# Changing a nanobody against a penicillin-binding C-terminal domain-containing protein

The target is a penicillin-binding C-terminal domain-containing protein from the Bacteroidota/Chlorobiota group.

Target sequence, possibly a single domain: MAPGVAALTAPPDTLRSSATTGTPLIRALPAQLNNKPVSRYVLLEAPALSGVAGRSFAWIPEGTTPGTHDVRFRAQHPNAEPDTLVLRIELTS

Starting nanobody, numbered sequentially: EVQLVESGGGLVQAGGSLRLSCVASGIISSDSLMAWYRQPPGNERDWVATIYRRKTKYADSVKGRFTVSRDNAKNTLYLQMNSLEPEDTATYYCWDFSREIWGQGTLVTVSS

Co-folded model of the target and the binder:
């Protein structure tokens, strides 16, 4: 199940980053989405060798084909329904 | 149950050095992505440094002053902190991305 399908039918919030194969990507995720603070991010769809620590995303793009890679997160809010965040990564060699 | 335990924090004058340790209670994979984070008083946790195999990356605010390293035989992650500044005051945490766990933290206080 790909975030690209979700973006074609109902666009979630989308951030963009660039990465180079063989180099770790570290990306701070927003403290707020839709004017609501985010208490936690949970990975929904992500490439191998990636993870989230609080509001910090990390990825080691080893063995991954260059191109566009989408990472999907559930952004949890205090006292509100969660939002979906997409991080679209352009990976170059 | 896997635990991460940070140690080595304390009170130090500006310009000083400290070496933090993070010991894992289970076997650390040699290919684990591990990181140091810090939480200044009244703020959220900020990324400090990451290590994967021999590749390291640092936040701009600590680059050139901090060095992360790992001793896989001892299941230990280190953070060498040199030229400490009062802005480095924080509770320091290690994180193992494969286990998705935090340690309990070790407090570093840098006085001017």
């Amino acid at each position: 199940m790909a975030p690209g399908v979700a973006a074609l039918t109902a666009p979630p919030d989308t951030l963009r980053s660039s990465a180079t194969t063989g180099t770790p990507l570290i990306r701070a995720l927003p403290a707020q989405l839709n004017n609501k603070p985010v208490s936690r991010y949970v990975l929904l769809e992500a490439p191998a060798l990636s993870g989230v620590a609080g509001r910090s995303f990390a990825w080691i793009p080893e063995g991954t084909t260059p191109g566009t890679h989408d990472v999907r997160f559930r952004a949890q809010h205090p006292n509100a329904e969660p939002d979906t965040l997409v991080l679209r990564i352009e990976l170059t060699s | 149950e896997v635990q991460l335990v940070e140690s080595g924090g304390g009170l130090v004058q500006a310009g000083g050095s400290l070496r933090l340790s993070c010991v894992a209670s289970g076997i650390i994979s040699s290919d684990s992505l591990m990181a140091w984070y810090r939480q200044p008083p009244g703020n959220e946790r900020d990324w400090v440094a990451t290590i994967y195999r021999r590749k390291t990356k640092y936040a701009d605010s600590v680059k050139g002053r901090f060095t992360v390293s790992r001793d896989n035989a001892k299941n230990t992650l280190y953070l060498q902190m040199n030229s400490l500044e009062p802005e480095d005051t924080a509770t320091y945490y290690c994180w193992d991305f494969s286990r998705e766990i935090w340690g309990q933290g070790t407090l570093v206080t840098v006085s001017s």

The structures and binding effects described here may be plausible, but all are computed and none is measured.

1. R53T gives a predicted loss against the starting nanobody, our first working design. The binder's Arg53, in CDR2, forms a salt bridge with target Glu62. Threonine is short and uncharged, so it cannot replace that pairing, which may be why the variant has no reliable pose.

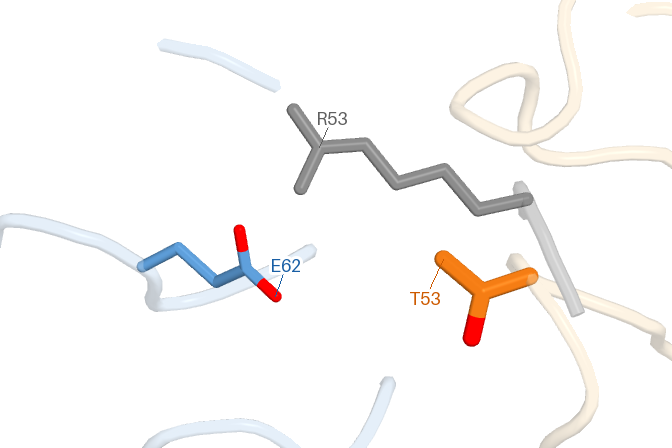
R53T beside target Glu62, with the old side chain in gray, the new one in orange and target residues in blue. Dashes in these pictures mark polar contacts in a single prediction; some don't hold up in repeat predictions, and the text doesn't count them.

2. L33K is a much poorer predicted binder. Leu33, in CDR1, rests against target Ile60, a contact between two hydrophobic side chains. With lysine, the placement of the nanobody becomes uncertain, probably because a charge is costly to bury on this surface.

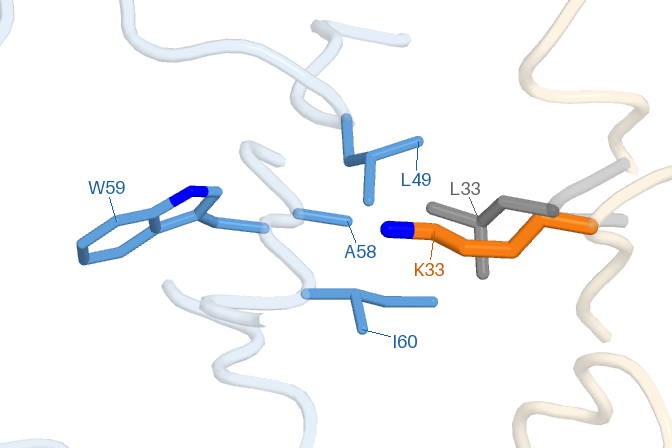
L33K with target Leu49, Ala58, Trp59 and Ile60.

3. R53P is predicted to be very harmful, and no dependable complex emerges. Like threonine, proline gives up the salt bridge to target Glu62. It also restricts the backbone and removes an amide hydrogen, so distortion of CDR2 could explain the larger loss.

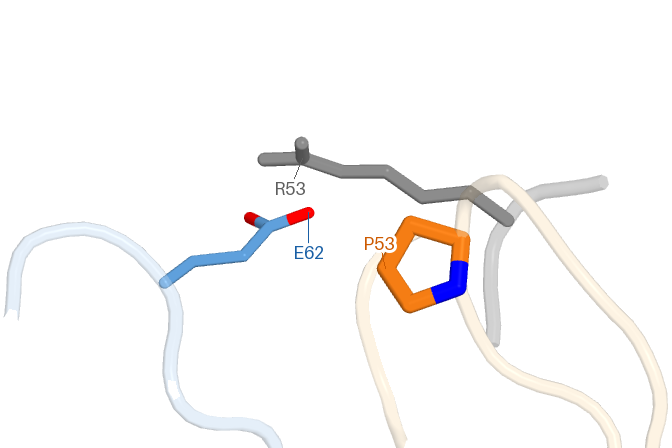
R53P near target Glu62, with the variant laid onto the working design's pose.

4. T50P/Y52Q brings a large predicted loss. In the working design, these CDR2 residues lie against target isoleucines: Thr50 on Ile26 and Tyr52 on Ile60. Proline may disturb the local backbone, while glutamine replaces a broad ring with a flexible polar group. The pose is unresolved, and either change could be responsible.

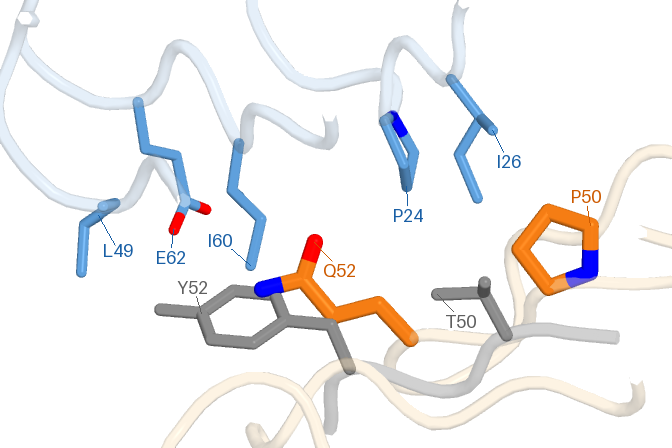
T50P/Y52Q with target Pro24, Ile26, Leu49, Ile60 and Glu62.

5. R53K/W95R makes a far poorer predicted binder, with no trustworthy pose. Lysine keeps the charge that Arg53 offers target Glu62, although with less reach. Arginine puts a charge where Trp95, in CDR3, covers the methyl group of target Ala53. That looks like the harsher change, but the pair does not separate them.

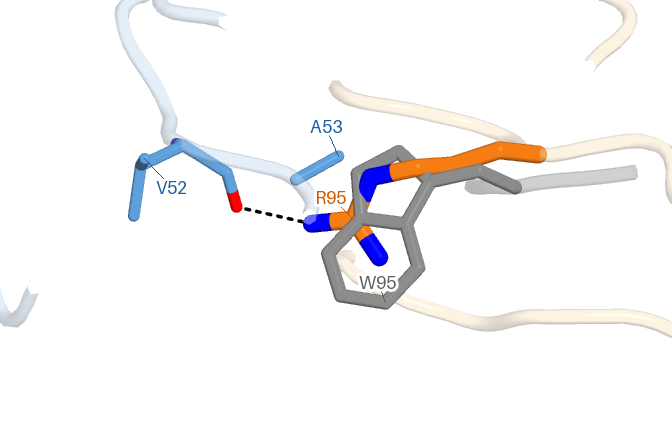
W95R with target Val52 and Ala53.

6. W95M/F97Q is predicted to be very harmful. Trp95 sits on target Ala53, and its CDR3 neighbour Phe97 spreads across target Gly51, Val52, Ala53 and Ala58. Such small, nonpolar strand residues leave a surface that rings can cover well. Removing both rings may be why the model cannot settle on a pose.

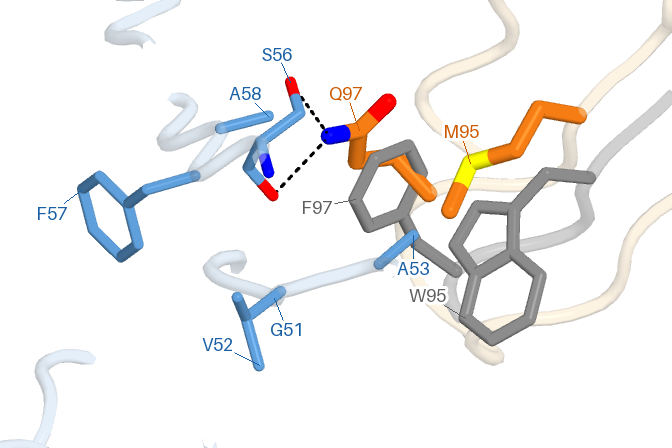
W95M/F97Q with target Gly51, Val52, Ala53, Ser56, Phe57 and Ala58.

7. K55D leads to a predicted loss. Lys55, in CDR2, lies against target Gly22, hydrogen-bonds to its backbone and forms a salt bridge with target Glu62. Aspartate is too short to do the same work and would be expected to repel the glutamate. Where this variant sits is unclear.

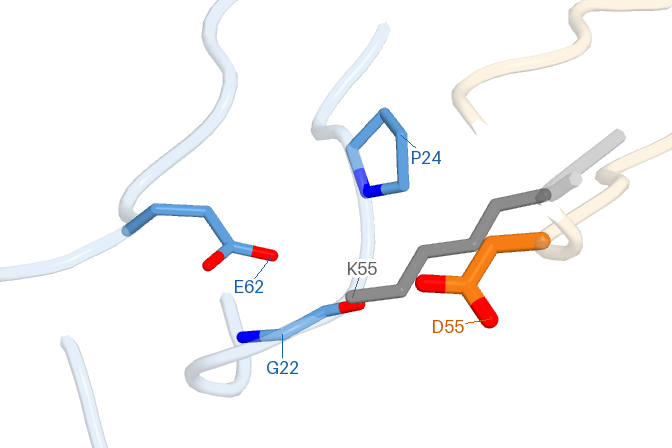
K55D with target Gly22, Pro24 and Glu62.

8. L33D produces a large predicted loss and leaves the pose in doubt. Leucine's contact with target Ile60 has now been offered a charge of each sign. Since both do badly, the likely requirement is a nonpolar side chain.

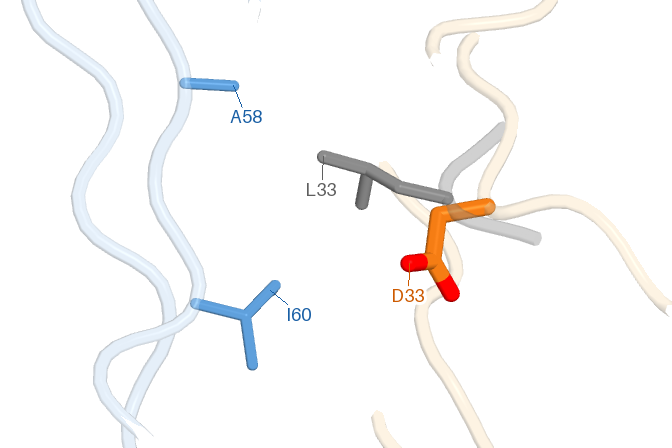
L33D near target Ala58 and Ile60, with the variant laid onto the working design's pose.

9. Y52M/R53N is a poorer predicted binder, so the starting nanobody remains the working design. Methionine is hydrophobic but lacks the flat face that Tyr52 presents to target Ile60, and asparagine cannot form Arg53's salt bridge with target Glu62. Without a credible pose, their shares of the loss are unknown.

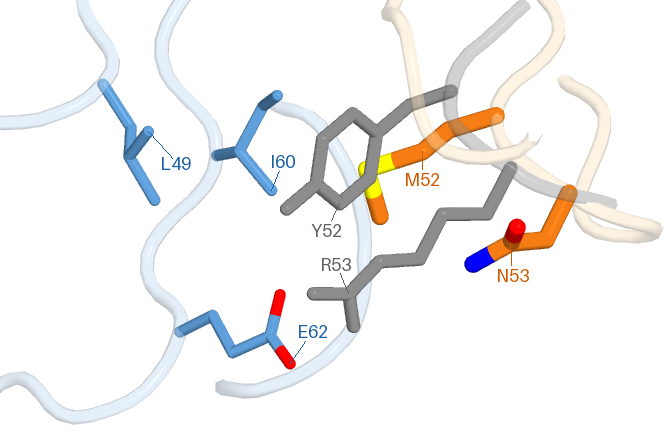
Y52M/R53N with target Leu49, Ile60 and Glu62.

10. Y52W/F97Y yields a predicted gain and becomes the working design. Trp52 keeps tyrosine's contact with target Ile60 and also reaches target Leu49 and Glu62. Tyr97 covers the same target residues as phenylalanine did: Gly51, Val52, Ala53 and Ala58. The wider tryptophan ring is a plausible source of the gain, though neither change is tested alone. Arg53's salt bridge with target Glu62 is absent from this model, so the pairing may not be indispensable.

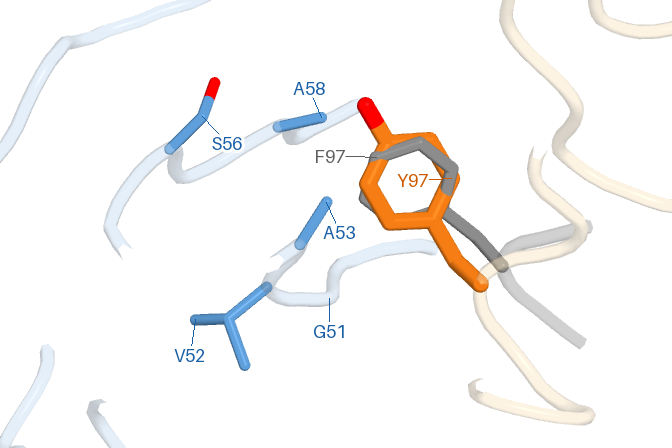
F97Y with target Gly51, Val52, Ala53, Ser56 and Ala58.

11. T50Y/E100K is predicted to be helpful, and both changes enter the working design. Where Thr50 reached only target Ile26, Tyr50 also lies against target Pro24 and hydrogen-bonds to its backbone. In CDR3, Glu100 had a salt bridge with target Arg40, whereas Lys100 merely grazes target Ser50.

The nanobody also shifts. Leu33 and Trp52 now meet target Pro24, and framework Glu44 nestles against target Arg55. Meanwhile, Trp52 leaves target Leu49, Lys55 loses its salt bridge with target Glu62, and Lys57 loses its hydrogen bond to the Pro24 backbone. Better enclosure of the proline may outweigh these costs, but the gain belongs to the pair.

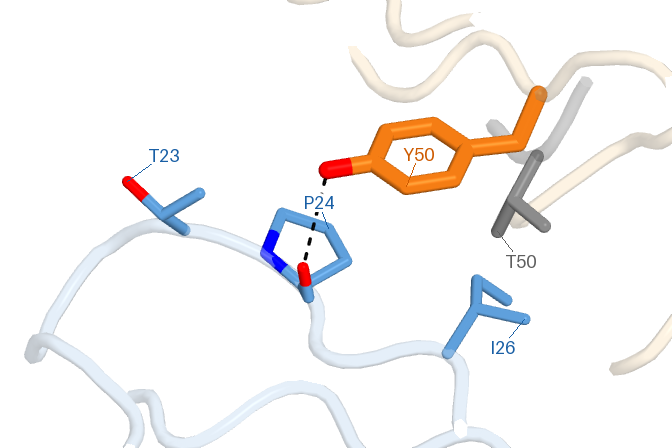
T50Y with target Thr23, Pro24 and Ile26.

12. L33V/K55Y is a much poorer predicted binder than this working design, and its pose is uncertain. Leu33 now spans target Pro24 and Ile60, and valine, though nonpolar, may be too short to do so. Tyrosine may be unable to reproduce the hydrogen bonds from Lys55 to target Thr23 and the Gly22 backbone. Either could account for the result.

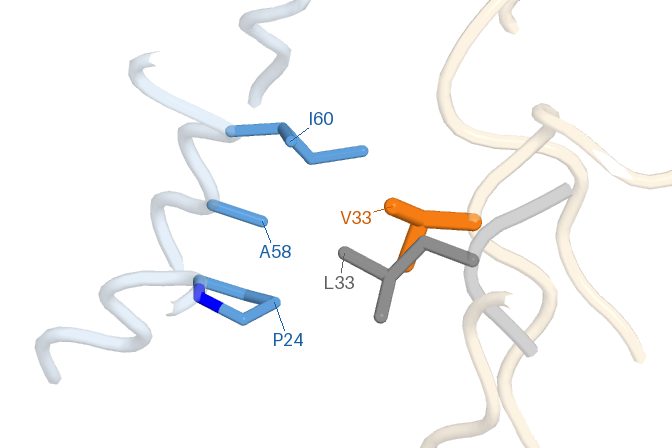
L33V with target Pro24, Ala58 and Ile60.

13. Y50K/Y97L results in a large predicted loss. Lys50 retains the hydrogen bond to the target Pro24 backbone and the contact with Ile26, but no longer packs against the proline. Position 97 moves from target Ala53 and Ala58 to Ser50, Ala58 and Ile60. Elsewhere, Leu33 gains target Ile26, Trp95 gains target Ala58, and framework Tyr37 stops packing against target Ser56. The charge beside Ile26 is a suspect, but this variant alone cannot establish that.

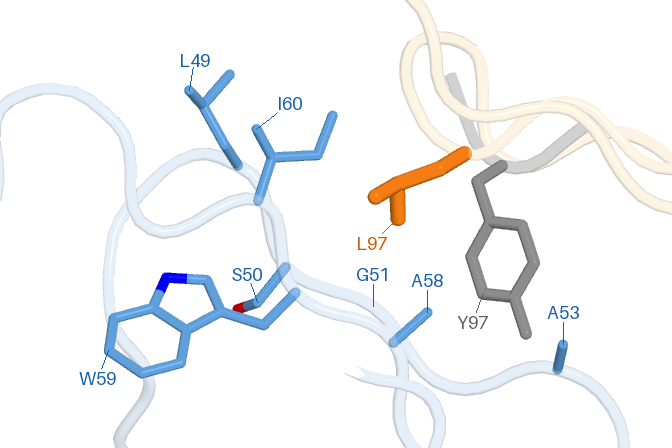
Y97L with target Leu49, Ser50, Gly51, Ala53, Ala58, Trp59 and Ile60.

14. R53G/Y97S is predicted to be very harmful, with no convincing placement on the target. Arg53 pairs with target Glu62 again in the working design, and glycine removes that side chain while probably loosening CDR2. Serine is small and polar, so it would leave bare much of what Tyr97 covers at target Ala53 and Ala58. Both changes could contribute.

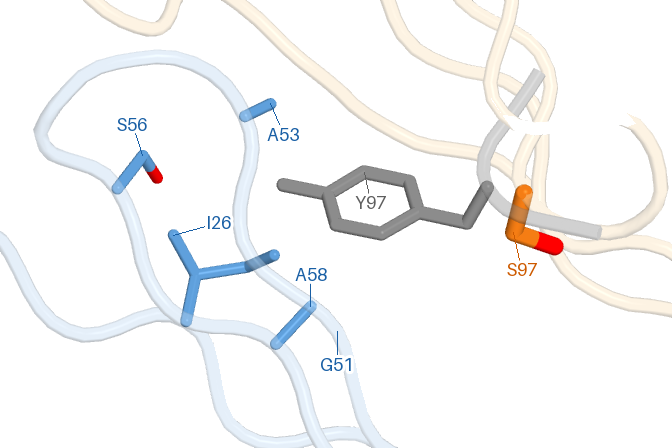
Y97S near target Ile26, Gly51, Ala53, Ser56 and Ala58, with the variant laid onto the working design's pose.

15. Y50F/R53K, despite its conservative chemistry, gives a large predicted loss. Phe50 still lies against target Pro24 and Ile26, and Lys53 still pairs with target Glu62. The visible difference is the missing hydrogen bond from the tyrosine hydroxyl to the Pro24 backbone. That suggests the hydroxyl matters, although the contacts do not fully explain so large a loss and lysine may share the blame.

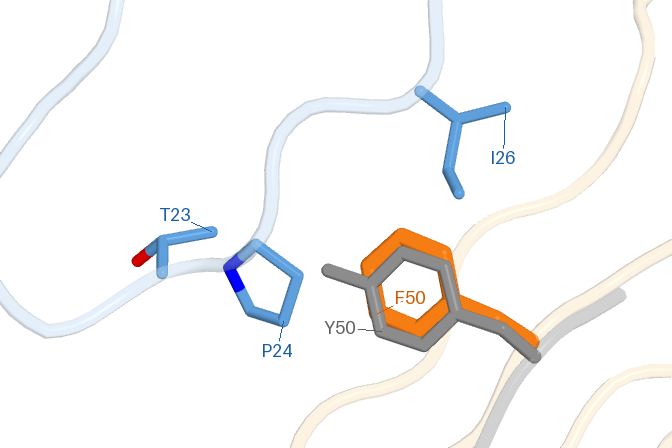
Y50F with target Thr23, Pro24 and Ile26.

16. Y97L alone brings a large predicted gain and is carried forward. Leucine trades tyrosine's contacts with target Ala53 and Ala58 for Ser50 and Ile60, while Trp95 extends onto Ala58. The branched side chain seems to fit beside Ile60 and leave room for the tryptophan. This also clarifies variant 13, which differs only by Y50K: lysine at position 50 is predicted to be harmful enough to hide a helpful change.

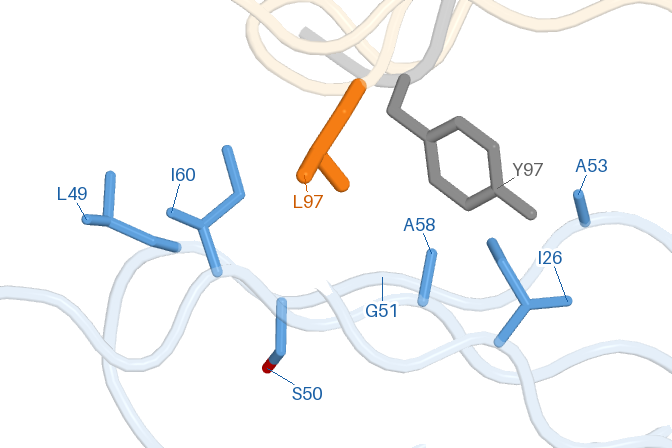
Y97L with target Ile26, Leu49, Ser50, Gly51, Ala53, Ala58 and Ile60.

Variant 16 is the best design overall. It differs from the start by T50Y/Y52W/F97L/E100K and is a far better predicted binder, with a confidently modelled interface.

Final nanobody: EVQLVESGGGLVQAGGSLRLSCVASGIISSDSLMAWYRQPPGNERDWVAYIWRRKTKYADSVKGRFTVSRDNAKNTLYLQMNSLEPEDTATYYCWDLSRKIWGQGTLVTVSS

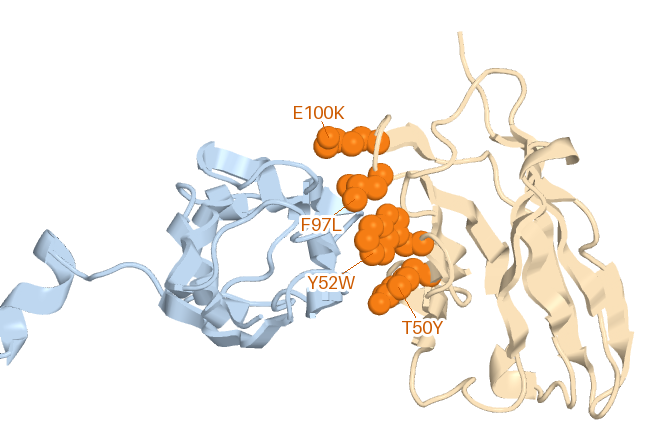
The final complex, with the target in pale blue, the binder in pale orange and the side chains that differ from the start as orange spheres.

The predictions favor a binder that covers this target's nonpolar surface closely. Leu33, Trp52 and Leu97 gather around target Ile60, while Tyr50 joins Leu33 and Trp52 at Pro24, and Tyr50 and framework Trp47 cover Ile26. Trp95, with framework Tyr37 and Trp102, covers target Ala53. Position 50 appears to need both a ring and a hydrogen-bond donor, position 52 suits a broad aromatic, and position 97 does best with leucine among the residues tried.

Around this core, the models favor Arg53 opposite target Glu62, Lys55 donating hydrogen bonds to target Gly22 and Thr23, Tyr37 hydrogen-bonding to target Ser56, and Glu44 opposite target Arg55. Lys100 is carried along without separate evidence of benefit, and the binder's Asp31 remains close to the like charge of target Glu62, an untested possible weakness.

The predictions argue against either charge at binder position 33, lysine at 50, threonine or proline at 53, and aspartate at 55. Less certainly, since the evidence comes from paired changes, they also discourage replacing Trp95 or putting a polar residue such as serine or glutamine at 97.